Client: The target is an MBL fold metallo-hydrolase from Nocardioides: PATHGFSSVVAIDLGDRVIELIHPGRGHTAGDLVVRVPDADVMVAGDLVEESDKPFIGDDSFPLEWPLTLDLVIGLMTASTVVVPGHGQLIDLDYVQDQRVELGIIAETIRDLASRGVPVSQALEQGEWPWDPALLASAVRLGYEHLPRAQKRLPLV

The starting minibinder is: GSSSLTISPDGEITFSDDDDDGESSIKSIYFKDGKVYIRNYDEDDDRPYNSVIISKDDITIIRKKR

Here is the predicted structure of the unmutated complex.
Amino acid sequence: PATHGFSSVVAIDLGDRVIELIHPGRGHTAGDLVVRVPDADVMVAGDLVEESDKPFIGDDSFPLEWPLTLDLVIGLMTASTVVVPGHGQLIDLDYVQDQRVELGIIAETIRDLASRGVPVSQALEQGEWPWDPALLASAVRLGYEHLPRAQKRLPLV
Amino acid sequence: GSSSLTISPDGEITFSDDDDDGESSIKSIYFKDGKVYIRNYDEDDDRPYNSVIISKDDITIIRKKR
């Protein structure tokens, strides 16, 4: 099979149209991709964004990085960009920005709890979350696990 | 550790990372007969999902039921 080494972007030429496969960083998974169609101003984002529900933060997710990954995605868009999420209706820049804000609040809340010495076992209970805390168990566990040691007051137990 | 993108002989496009062989935010991308097909089907997820077909002339977005 053909393999293309790339540093973040691969272009595929379809003729009068080029598409870009872009790895903007980690968020939903380590291998997150968006597919950008510049001439049409369309972005296929998959599960990096969600319309039908809250973004799914699973065991393979990077909740502390996801907001930054979305910052890069947002930087590729205009107000006219049509975004195709993995599920649900088409969305736009404002929708993606709102979702980035929520994920940012989650990441910042995790950092704040950890910096104040709250054990991971108490974090869901003690945090103020933008979503139902039942959705955030993996986010909290992974967030604590992924934090640099200098940003924690107590070891995770 | 580096990222790589592979196009298989049947046109399937896969992304791999040294640290993680797992899933991407996009479940399936493949190239065939001048078109790119994107399909976000997951057998464990019964929500309708979006499929996208991109050719030099058209972009078709289809909301599929499981």

All structures and shifts in binding here are computed, not measured.

The first design changes binder F15, which rests on target H23, G31 and L33; F31, on target I12 and L14; and N50, which touches target V84 and hydrogen-bonds to the nearby backbone. How do you rate F15V, F31Y and N50Y?

Consultant: Beneficial, by prediction, so this becomes the parent. V15 loses target G31, and Y31 keeps both partners. Y50 covers target V84, P85, G88 and L90, hydrogen-bonding to the backbone of the last two. A ring with a hydroxyl plausibly suits that mix of nonpolar side chains and exposed backbone, though no change is isolated.

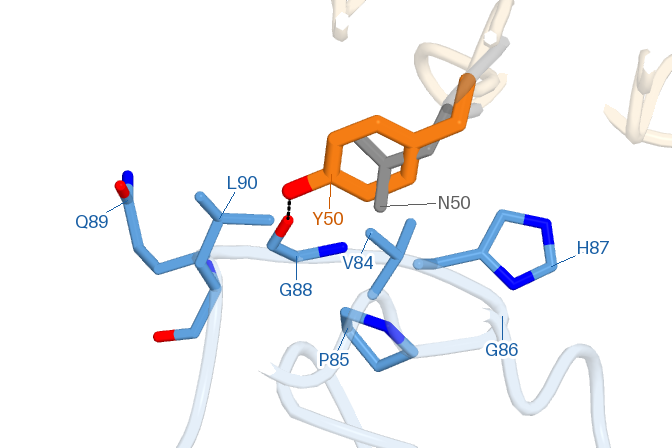
N50Y beside target V84, P85, G88 and L90, with the old side chain gray, the new orange and the target blue. Each close-up shows one of several predicted models, with close polar atoms joined by dashes; the text follows the consensus of the predictions, so the two can differ.

Client: Binder S25 hydrogen-bonds to the target backbone at L33 and D47, R47 forms salt bridges with target E50 and D53, and I59 touches target R17, V37 and V42. Does the S25K, R47K, I59L variant lose affinity?

Consultant: Yes, predicted affinity drops, and the parent stays. K25 has no lasting contact, K47 keeps target D53 and H87 but loses E50, and L59 retains only target V42. Any of these losses could matter.

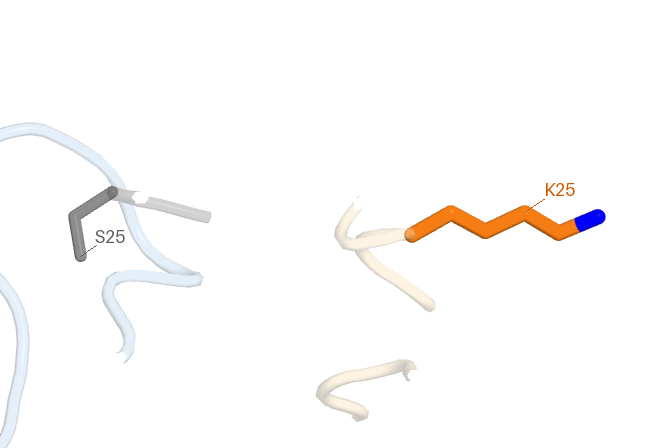
S25K, with the old binder overlaid on the new pose.

Client: Binder S8 has no stable partner, G22 grazes target T29 and G31, and N40 hydrogen-bonds to target G86's backbone. Do S8A, G22V and N40D sacrifice binding strength?

Consultant: No, modelled strength improves, and all three carry forward. A8 remains unengaged, V22 lies against target A30 and G31, and D40 sits near the similarly negative target D47. The added packing may outweigh that repulsion.

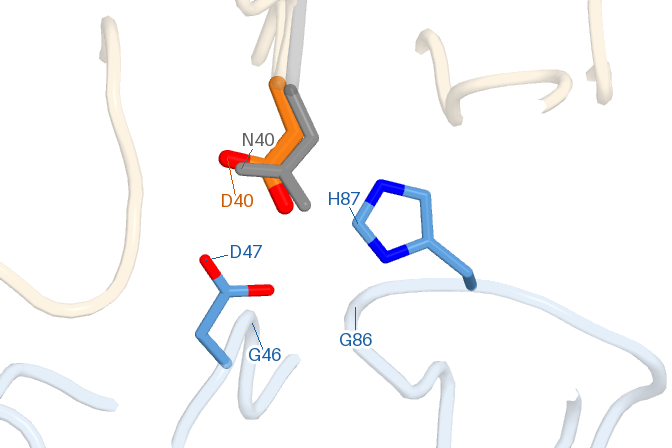
N40D near target G46, D47, G86 and H87.

Client: Binder I7 contacts target I12, D45 hydrogen-bonds to target H87, and D57 brushes target R17. True or false: I7G, D45E and D57L strengthen binding.

Consultant: False; predicted binding gets far weaker, so the parent stands. G7 and E45 lose their partners, while L57 still only brushes target R17. Binder L5 also leaves target L21 and L33, suggesting that flexible glycine lets the first strand slip.

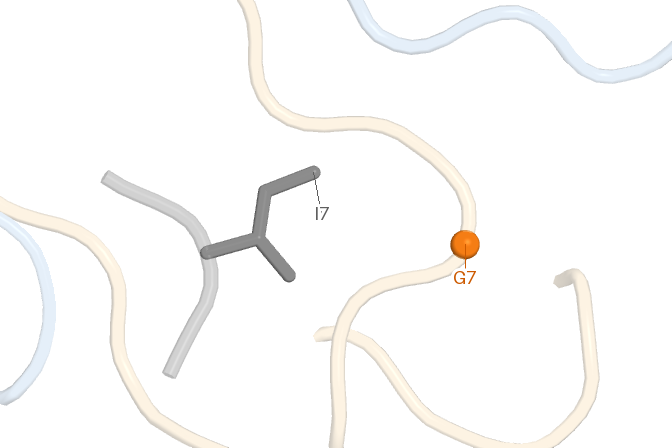
I7G, with the old binder superimposed on the new pose.

Client: Binder P9 sits in a loop without persistent target contact. What consequence does P9D have?

Consultant: Essentially none is predicted, and the parent keeps proline. D9 finds no partner either, which probably explains the indifference.

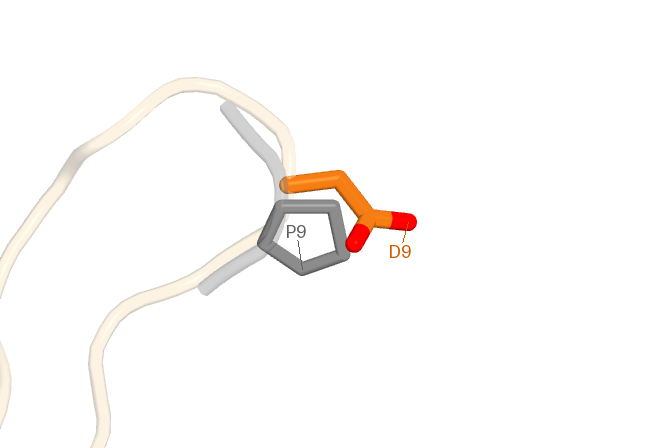
P9D, with no target residue close enough to show.

Client: Binder E23 touches target T29, S24 hydrogen-bonds to target G31's backbone, and Y50 to target G88's. Rate E23H, S24W and Y50F.

Consultant: Very harmful, the predictions say, so none is kept. H23 holds target T29 and adds D60, but bulky W24 only skims the surface, and F50 packs broadly without a hydrogen bond. The two lost bonds may be responsible, though their effects can't be separated.

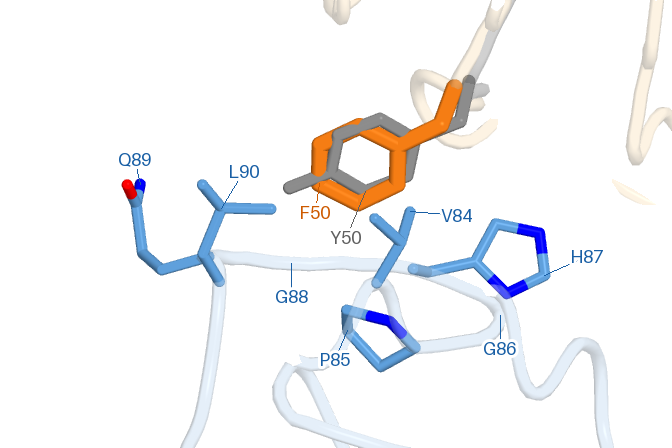
Y50F against target V84 through L90.

Client: Besides its salt bridges to target E50 and D53, binder R47 hydrogen-bonds to target S52 and H87. Does the R47S variant lose affinity?

Consultant: Yes, computed affinity falls, and arginine stays. S47 makes no steady contact. Serine presumably lacks both the reach and the positive charge for this acidic loop.

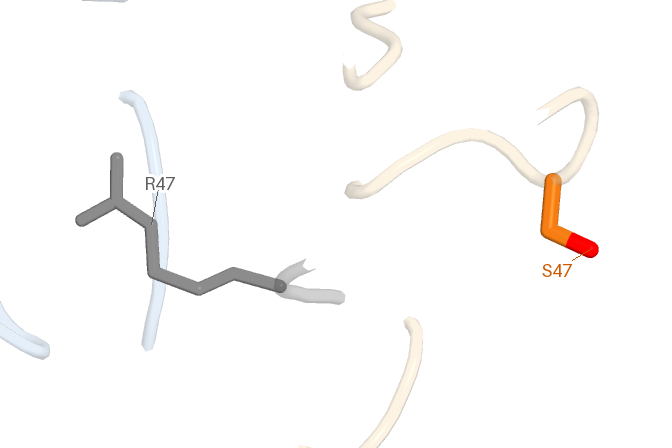
R47S, with the old binder laid over the new pose.

Client: Binder Y50 lies on target V84, P85 and L90 while bonding to G88. Does Y50T sacrifice binding strength?

Consultant: Yes, a large loss is predicted, so tyrosine remains. T50 reaches only target V84. This lone change suggests that spanning the patch and bonding to its backbone contribute heavily.

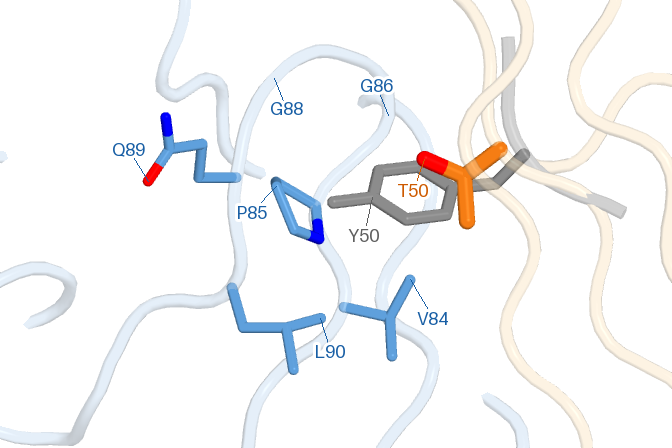
Y50T near target V84, P85, G88 and L90.

Client: Binder I7 meets target I12, S24 bonds to target G31, and D57 grazes target R17. True or false: I7V, S24N and D57N strengthen binding.

Consultant: False; modelled binding weakens, and the parent holds. V7 shifts to target V10, N24 trades its bond for contact with target L33, and N57 stays peripheral. Binder S25 also loses target D47, so the larger neighbor may be displacing the loop.

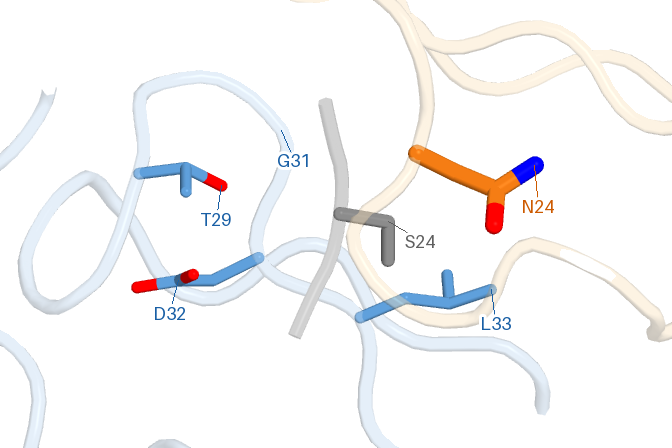
S24N beside target T29, G31, D32 and L33.

Client: Binder R63, in the last strand, rests on target G88 and hydrogen-bonds to its backbone. What does R63K do to binding?

Consultant: Predicted binding is about the same, and the parent is retained. K63 loses the packing but keeps the bond, which seems sufficient.

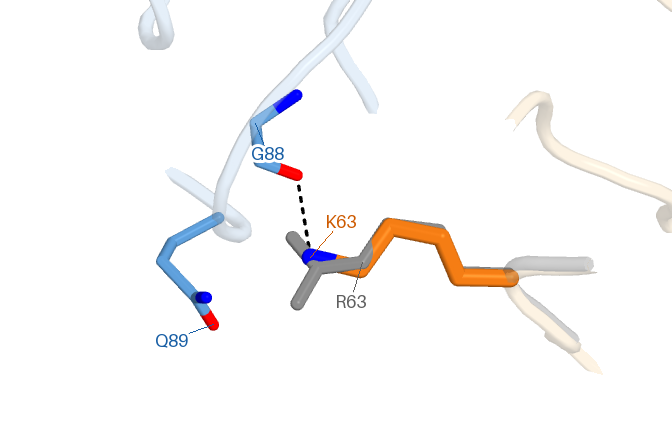
R63K next to target G88 and Q89.

Client: In that same strand, binder I61 touches target V84. How would you rate I61M?

Consultant: Neutral, by prediction, so isoleucine stays. M61 adds target V42 and L90, while contacts elsewhere come and go. Its wider reach brings no evident benefit.

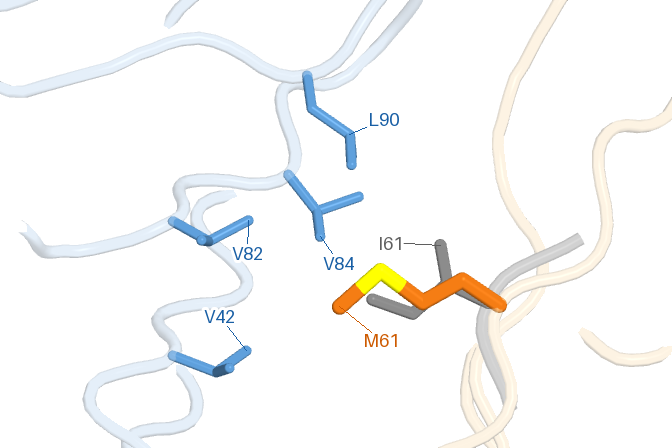
I61M among target V42, V82, V84 and L90.

Client: Binder S25 nestles against target D32, D47 and L48, bonding to the backbone of L33 and D47. Does the S25V variant lose affinity?

Consultant: Yes, affinity is expected to fall, and serine stays. V25 loses these contacts, and binder V22 leaves target A30 and G31. Since lysine also disengages here, the site probably needs a small side chain with a hydroxyl.

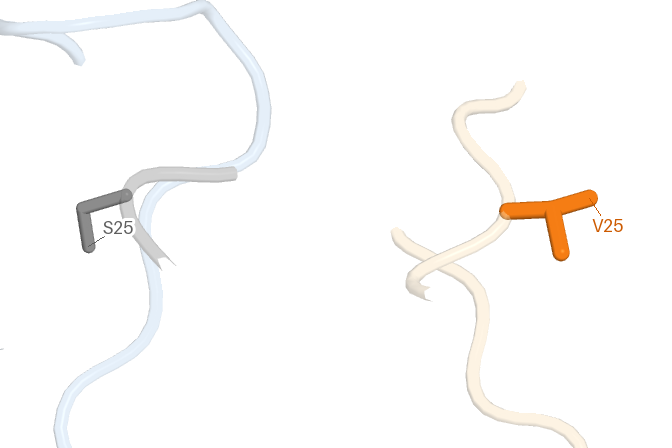
S25V, with the old binder placed onto the new pose.

Client: Binder D40 lies close to target D47. Does D40Q sacrifice binding strength?

Consultant: No, predicted strength improves, making this the parent. Q40 only grazes target G46 and D47, so the gain likely comes from removing repulsion between negative charges. Binder Y50 also regains a hydrogen bond to target L90's backbone.

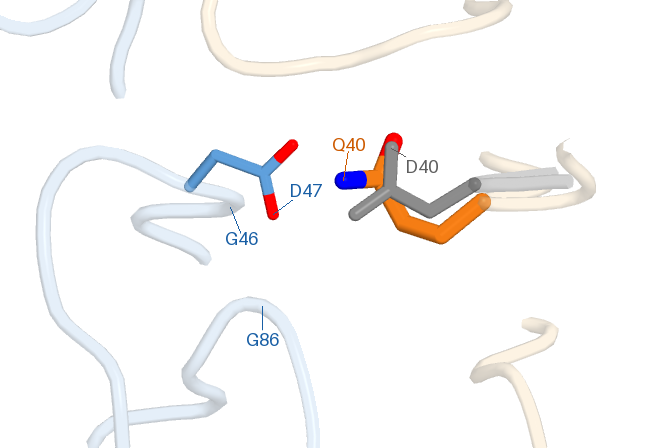
D40Q beside target G46, D47 and G86.

Client: Binder E23 bonds through its backbone to target T29 and G31, D57 skims target R17, and I61 touches target V84. True or false: E23L, D57Q and I61Y strengthen binding.

Consultant: False; computed binding is weaker, and the parent stays. L23 keeps both bonds and adds target D60, Q57 remains peripheral, and Y61 adds target L90. Those contacts don't explain the decline, though binder I26 losing target L33 and V34 may contribute.

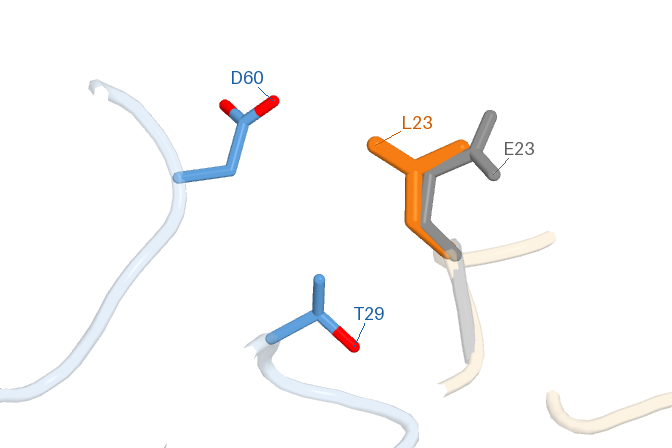
E23L near target T29 and D60.

Client: Binder V36 lightly touches target I12 and I19, Q40 grazes target G46 and D47, and Y50 covers target V84, P85, G88 and L90. What follows from V36A, Q40N and Y50Q?

Consultant: Predicted binding becomes much weaker, so all are dropped. A36 meets target L14, and N40 makes only glancing contacts. Q50 keeps target V84 and the G88 hydrogen bond but loses the remaining packing. As with threonine, the missing ring is a likely cause, though the other changes may share the blame.

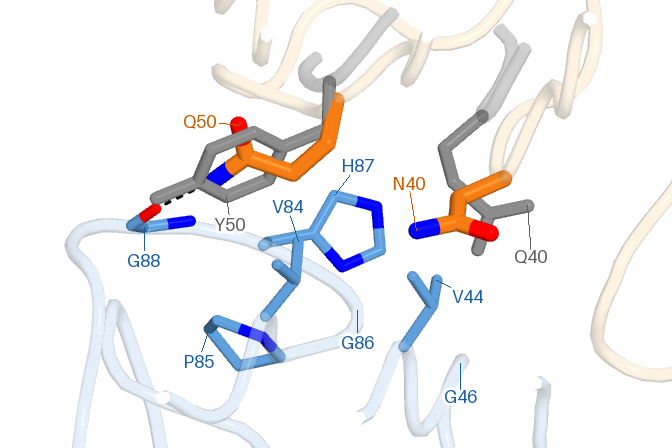
Y50Q and Q40N near target V44, G46 and V84 through G88.

Client: Binder L5, in the first strand, sits against target V10, L21 and L33. Rate L5I.

Consultant: Beneficial, according to the predictions, and it is kept. I5 retains those partners and adds target I22 and H23. Branching closer to the backbone suits a strand and may fit this largely nonpolar surface more snugly.

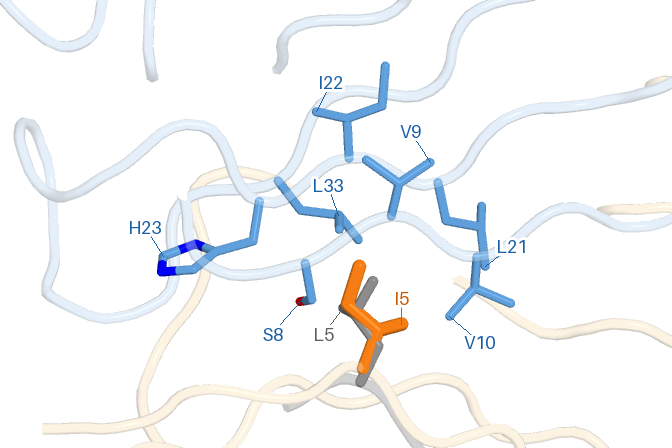
L5I among target V10, L21, I22, H23 and L33.

Client: Which design is best overall?

Consultant: The one carrying L5I, S8A, F15V, G22V, F31Y, N40Q and N50Y, which is predicted to bind far better than the start, with a confidently modelled interface: GSSSITIAPDGEITVSDDDDDVESSIKSIYYKDGKVYIRQYDEDDDRPYYSVIISKDDITIIRKKR

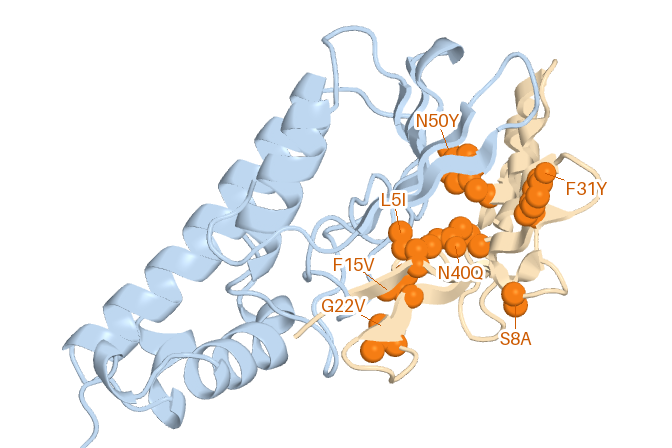
The final complex, with the target pale blue, the binder pale orange and side chains differing from the start as orange spheres.

Client: What does this target want from a binder?

Consultant: The predictions favor tyrosine at binder position 50, spanning target V84 to L90 and bonding to the backbone; a small serine at 25, tucked against target L33 and D47; and a long, positive arginine at 47, facing target E50 and D53. They also favor isoleucine at binder position 5 on the nonpolar patch around target V10 and L21. Binder I7, V22 and S24 look worth keeping, though that evidence comes from combined changes.

Binder positions 9, 61 and 63 tolerate aspartate, methionine and lysine respectively. The predictions argue against a negative charge at binder position 40 beside target D47, bulkier residues at 25, a short side chain at 47, and giving up the tyrosine at 50.